The target is a pentapeptide repeat-containing protein from Oscillatoriales, a group of cyanobacteria.

Target sequence: MSAEELLARYAEGQREFCGIDLSNIELFEADLEGINLKGSDLTRAYMPYANLNQANLKGCNLQEVEMGDIKLYQANLSNTNISLGNLSRANLRHAILSGANLNRANLQGANLYNADLTDTDLRHADLRKANLEKAKLNNAKLGWCNLFRAKKVDLSMAEHNDTTIGPDGY

Starting 78-residue minibinder: DSDDDMERDIEELEEELEEFFRDNRDASPRDLYRVYERLVERFYDKYEDSDDDDLVDRLVERLREAFQALMRRRRARQ

Predicted starting complex, target first:
């Protein structure tokens, strides 16, 4: 489905777009608040500055996606594949990311306040300067993750080791 | 002091961004966004060790807003 088709149907009031091929789609600054994309393929989609607040992205393939400065407030990203994705400076406040694959993702400067990161794979992810206040990191895998200058992170329930760079740089 | 340096640097980055928009009226949104991303990364790298995390965040947000404003102005001309 092309970006023009998606945006036209969305403007007409359609919200259900489950399990479709949107790989490589160009959605820069698109307003798609509340869209249901569950199980869709968004591999390498380009959507910096888009508004996906309250979107349902559960189970999506978001591998290598470009989502810098994106709005994902209260979005459902559970069980997504976001490996190698760019989520720098994303608004992920209250987002559900449980079970997501964020391996090697760029989350620098992202706002993850009260986000659910339970059971995530964050190995090799960049979380420098991210806001992790009240974020749930239960069973998150943080090997080789960079948390330098991350804010208010609580690692007590996460899987981390000597390869994890903590907020102080150790 | 280093706070004055950060504020001056953001002003220079805003000017650099505006200049790129003026000089490259045919640039794609991807190219414009890529330039903006590089400017943010240069600022983060230069002030990685700053004691004033809140100021760094506010100044990066200022650059983010400048990019949005420039994109809005560009769309209005089309």

The site spans a series of target loops. It includes an aromatic patch (F28, Y46, Y49) bordered by acids (E26, E29, E66, D69), and a basic region (R89, R128, K129, R149, K151) that also presents F148. None of these binders has been made or tested, so all structures and binding effects are computed predictions.

## Variant 1: D49Y

Binder loop residue D49 only grazes target F148 and R149. Is D49Y likely to harm binding?

Prediction: No, it is likely beneficial. The tyrosine rests against target F148 and hydrogen-bonds through its backbone to R149, while binder E48 and D57 gain salt bridges to target R128 and K129, respectively. Contact between the rings probably steadies the loop. This variant becomes the current lead.

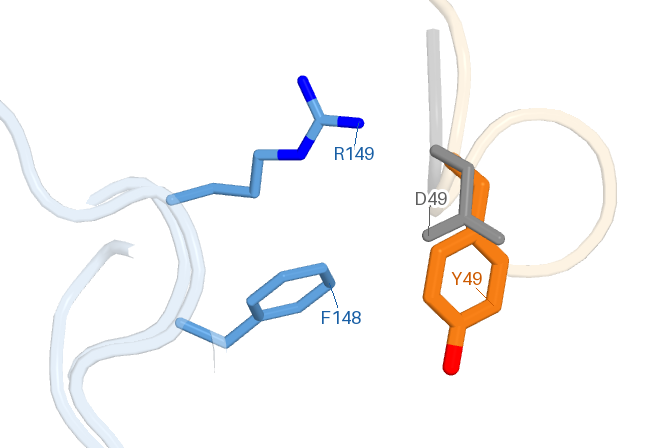
D49Y beside target F148 and R149, with the old side chain grey, the new one orange and target residues blue. In every panel, a dashed line is a polar contact in that particular model; the text follows the consensus of the predictions, so the two can differ.

## Variant 2: R64K

In binder helix 3, R64 lies against target Y49 and D69, hydrogen-bonds to both and forms a salt bridge with D69. Does R64K favour binding or disfavour it?

Prediction: It disfavours binding in the model. Lysine keeps the packing and salt bridge but loses the hydrogen bonds, including the one to the backbone of target D69. Positive charge alone seems unable to replace arginine's broad hydrogen-bonding group, and R64 stays.

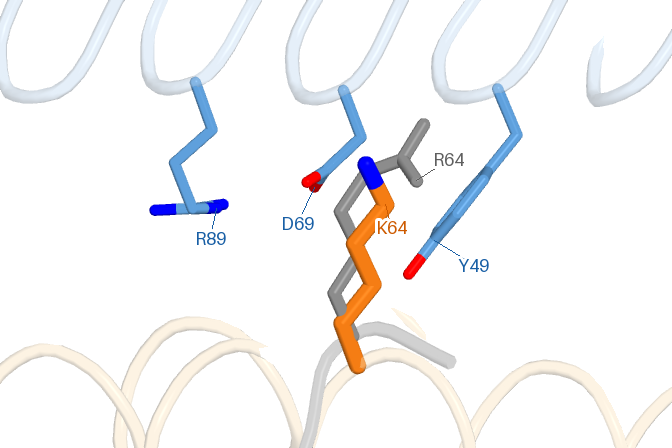
R64K with target Y49, D69 and R89.

## Variant 3: S50W

The backbone of binder loop residue S50 hydrogen-bonds to target R149. Is binding preserved in the S50W variant?

Prediction: No, it is expected to fall. Tryptophan loses that bond and hardly reaches R149, and the salt bridges gained with D49Y disappear. Its bulk may distort the loop, so serine is kept.

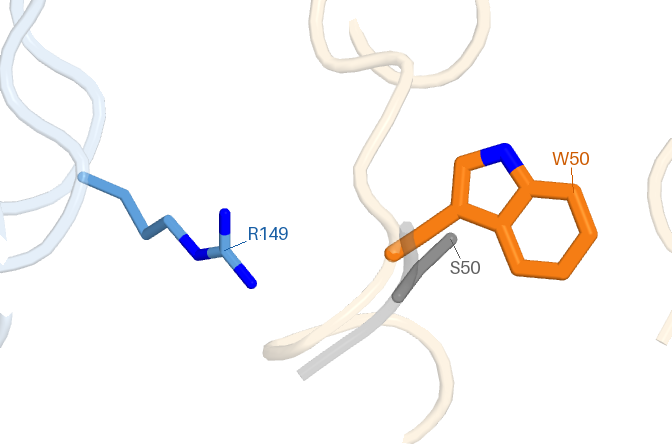
S50W with target R149.

## Variant 4: E48Y

In the same binder loop, E48 forms a salt bridge with target R128, touches F148 and makes a backbone hydrogen bond to R149. Is E48Y likely to be harmful?

Prediction: Yes, likely very harmful. Tyrosine retains only the F148 contact. Farther away, binder E37 loses its hydrogen bond to target N86 and its proximity to E66. The ring may shift how the binder sits, and the edit is dropped.

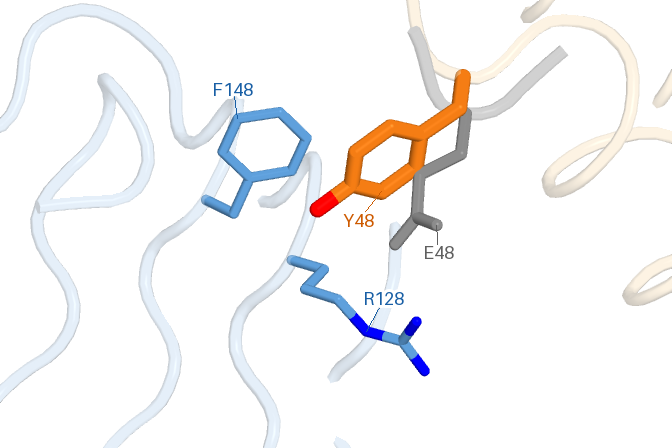
E48Y with target R128 and F148.

## Variant 5: E48R

E48R reverses the charge of the binder glutamate that pairs with target R128. Does it favour binding or disfavour it?

Prediction: Neither, it seems. Arginine merely brushes target F148 and R149, without the salt bridge or backbone hydrogen bond. Losing those bonds therefore cannot by itself explain E48Y; perhaps a flexible chain fits where a rigid ring does not. The current lead keeps E48.

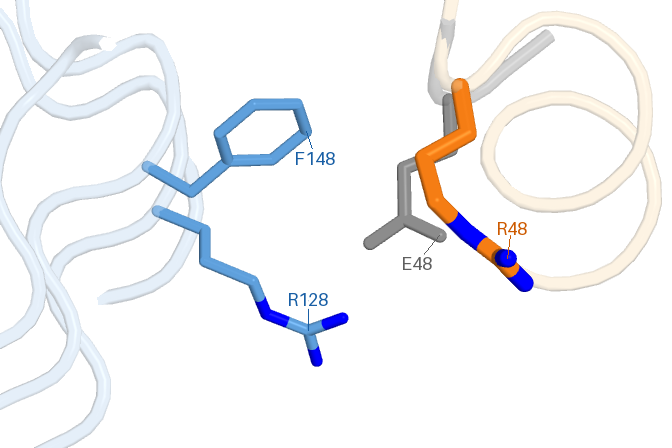
E48R with target R128 and F148.

## Variant 6: Y33W

Y33, in binder helix 2, nestles among target F28, P48, Y49 and G68, hydrogen-bonding to D69, R89 and the G68 backbone. Is binding preserved with Y33W?

Prediction: No, modelled binding is greatly reduced. Tryptophan leaves target F28 for Y46 and E66, trading the original hydrogen bonds for one to E66. Binder P29 also moves from target F28 to Y46, and binder R30 loses its salt bridge to target E26. Tyrosine's size and hydroxyl appear closely matched to this spot, and it stays.

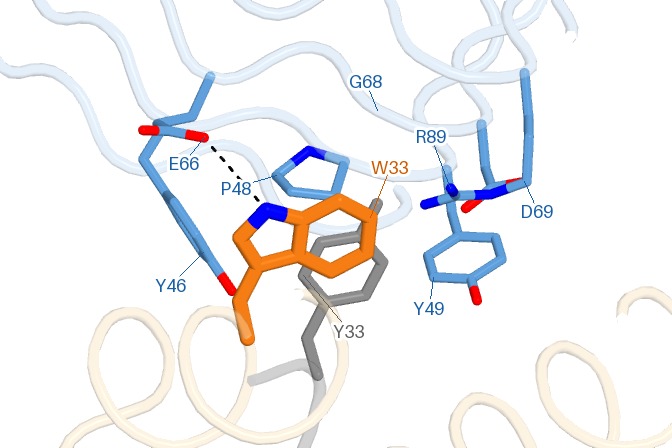
Y33W with target Y46, P48, Y49, E66, G68, D69 and R89.

## Variant 7: Y44W

Binder Y44, in helix 2, leans on target Q108 and K129. Is Y44W likely to harm binding?

Prediction: No, it is likely to help. Tryptophan keeps those contacts and also reaches target R89 and G109. The larger ring plausibly covers more surface, outweighing a lost hydrogen bond between binder Y36 and target Y49. Y44W joins D49Y in the current lead.

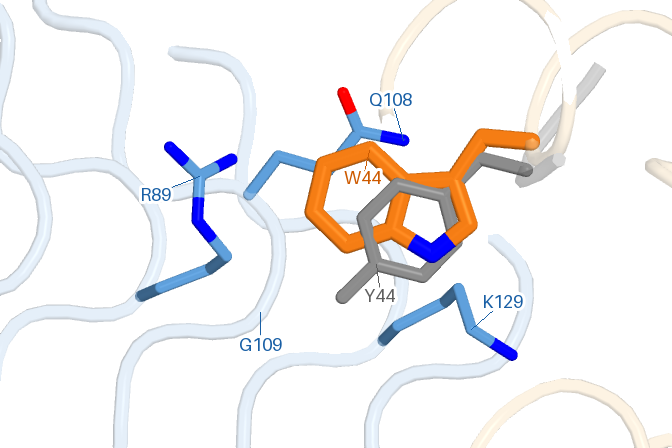
Y44W with target R89, Q108, G109 and K129.

## Variant 8: F67I

Binder F67, in helix 3, sits against target F28 and Y49. Does F67I favour binding or disfavour it?

Prediction: It strongly disfavours computed binding. Isoleucine makes no lasting contact with the target. Binder M71 picks up target E29 and Y49, but binder P29, Y33 and E37 each lose an interaction. A shorter, branched side chain probably cannot reach across the aromatic patch, so F67 remains.

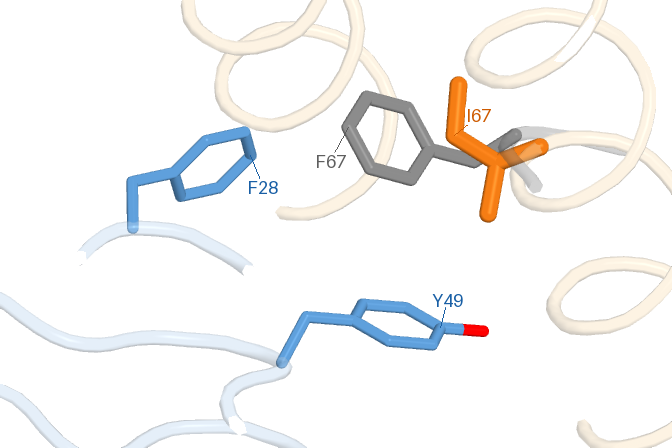
F67I with target F28 and Y49.

## Variant 9: P29A

Binder P29, in helix 2, touches target F28. Is binding preserved in the P29A variant?

Prediction: Yes, it is expected to be essentially preserved. Alanine still meets F28, suggesting that either small side chain serves. Binder Y36 regains its hydrogen bond to target Y49, while binder D53 and D57 lose salt bridges to target K129. The edit is not carried forward.

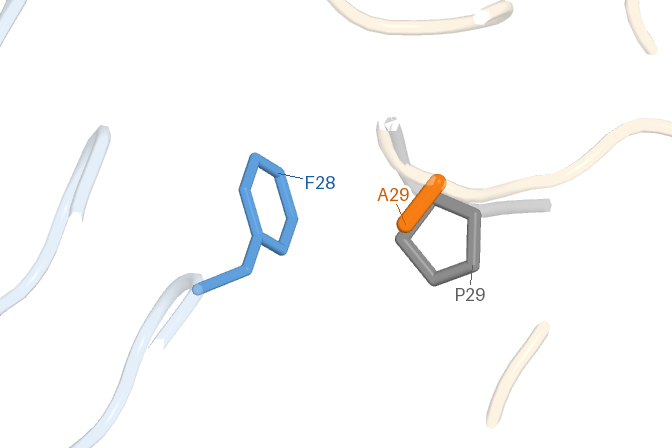
P29A with target F28.

## Variant 10: Q68K

Binder Q68, in helix 3, rests on target Y49. Is Q68K likely to be harmful?

Prediction: Yes, the expected loss is large. Lysine keeps that contact but brings a positive charge close to target K71. Repulsion is the likely cause, and Q68 is retained.

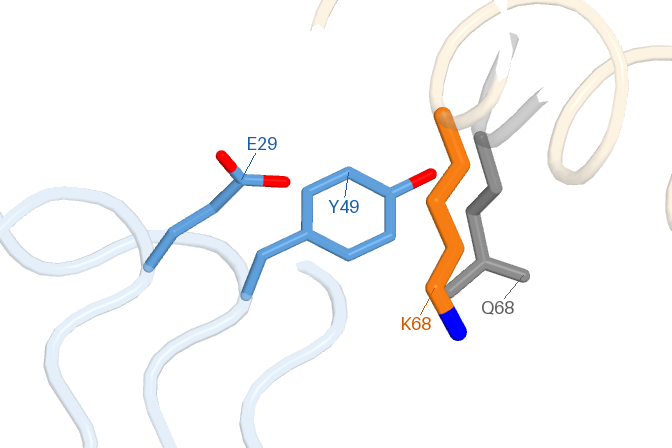
Q68K with target E29 and Y49.

## Variant 11: R75E

Late in binder helix 3, R75 forms a salt bridge with target E29. Does R75E favour binding or disfavour it?

Prediction: Apparently neither. The salt bridge gives way to neighbouring negative charges at little computed cost, perhaps because side chains near the binder's end can move freely. The current lead keeps R75.

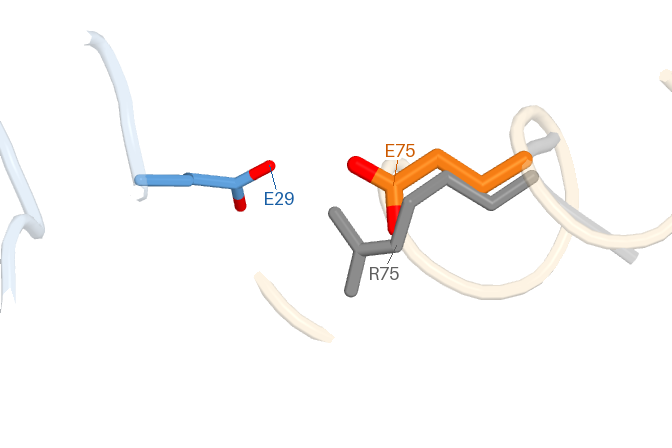
R75E with target E29.

## Variant 12: R30A

Binder R30, in helix 2, forms a salt bridge with target E26 and lies against Y46. Is binding preserved with R30A?

Prediction: No, it drops sharply in the model. Alanine still touches target Y46 but cannot pair with E26. This salt bridge seems to matter much more than that of binder R75, and R30 stays.

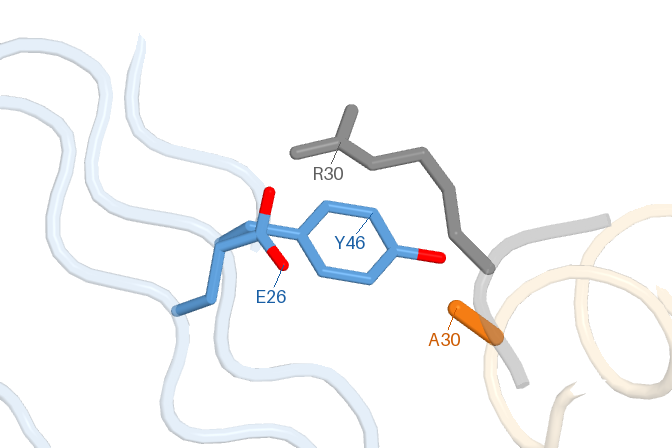
R30A with target E26 and Y46.

## Variant 13: D57Q

Binder D57, in helix 3, forms salt bridges with target K129 and K151. Is D57Q likely to harm binding?

Prediction: No, it is likely neutral. Glutamine hydrogen-bonds to target K151. Binder D53 loses its pairing with target K129, but binder D54 gains one with K151, so a nearby acid may compensate. The edit is not adopted.

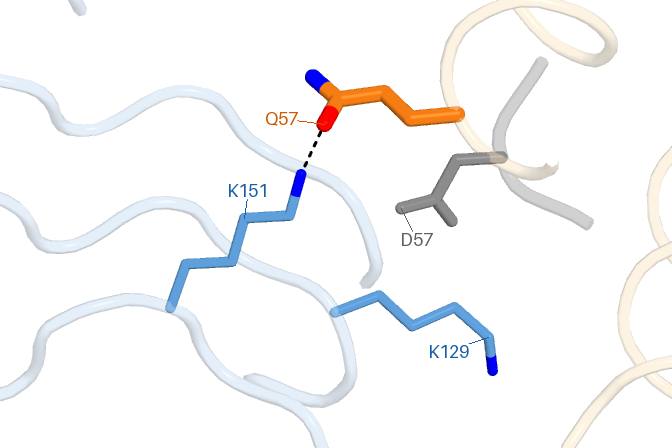
D57Q with target K129 and K151.

## Variant 14: M71Y

Binder M71, in helix 3, contacts target F28. Does M71Y favour binding or disfavour it?

Prediction: It favours modelled binding. Tyrosine covers both target F28 and E29. Binder Y36 also gains hydrogen bonds to target Y49 and R89, and binder R64 settles against target D69. The added ring may seat the binder more snugly on the aromatic patch. M71Y enters the current lead.

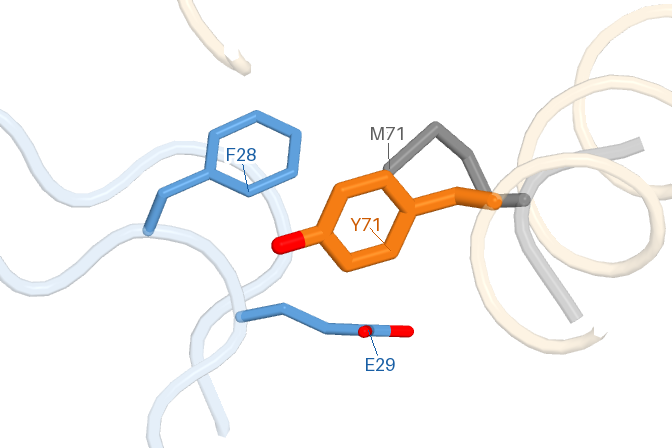
M71Y with target F28 and E29.

## Variant 15: P29A

Binder P29 now shares target F28 with the new binder Y71. Is binding preserved with P29A in this setting?

Prediction: Yes, it is computed to be essentially unchanged. Alanine again keeps the F28 contact, which may be all this position needs. Distant polar contacts shift: among them, binder E48 releases target R128 and binder D54 pairs with target K151. P29 stays.

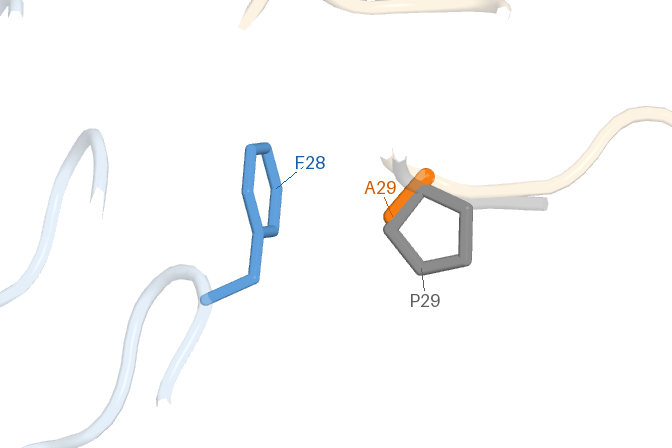
P29A with target F28.

## What the target wants

The best design combines D49Y/Y44W/M71Y and is predicted to bind far better than the start.

Final sequence: DSDDDMERDIEELEEELEEFFRDNRDASPRDLYRVYERLVERFWDKYEYSDDDDLVDRLVERLREAFQALYRRRRARQ

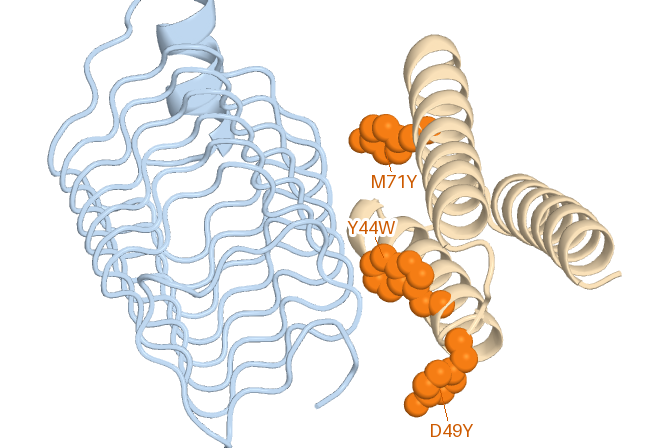
The final complex, with the target pale blue, the binder pale orange and side chains that differ from the start as orange spheres.

The predictions favour aromatic side chains fitted to their surroundings. Binder Y33, F67 and Y71 cover the patch around target F28, binder W44 spans the surface between target R89 and K129, and binder Y49 meets target F148. They also favour arginines at binder positions 30 and 64, facing target E26 and D69. Binder Y36 hydrogen-bonds within the site, though no variant probes its importance.

Binder positions 29, 57 and 75 look more forgiving, accepting alanine, glutamine and glutamate, respectively, and position 48 tolerates arginine. The predictions argue against adding rings indiscriminately, as with tyrosine at binder position 48 or tryptophan at 50. They also discourage enlarging binder Y33, removing the ring of F67, shortening R30 or R64, and placing a positive charge at position 68 beside target K71.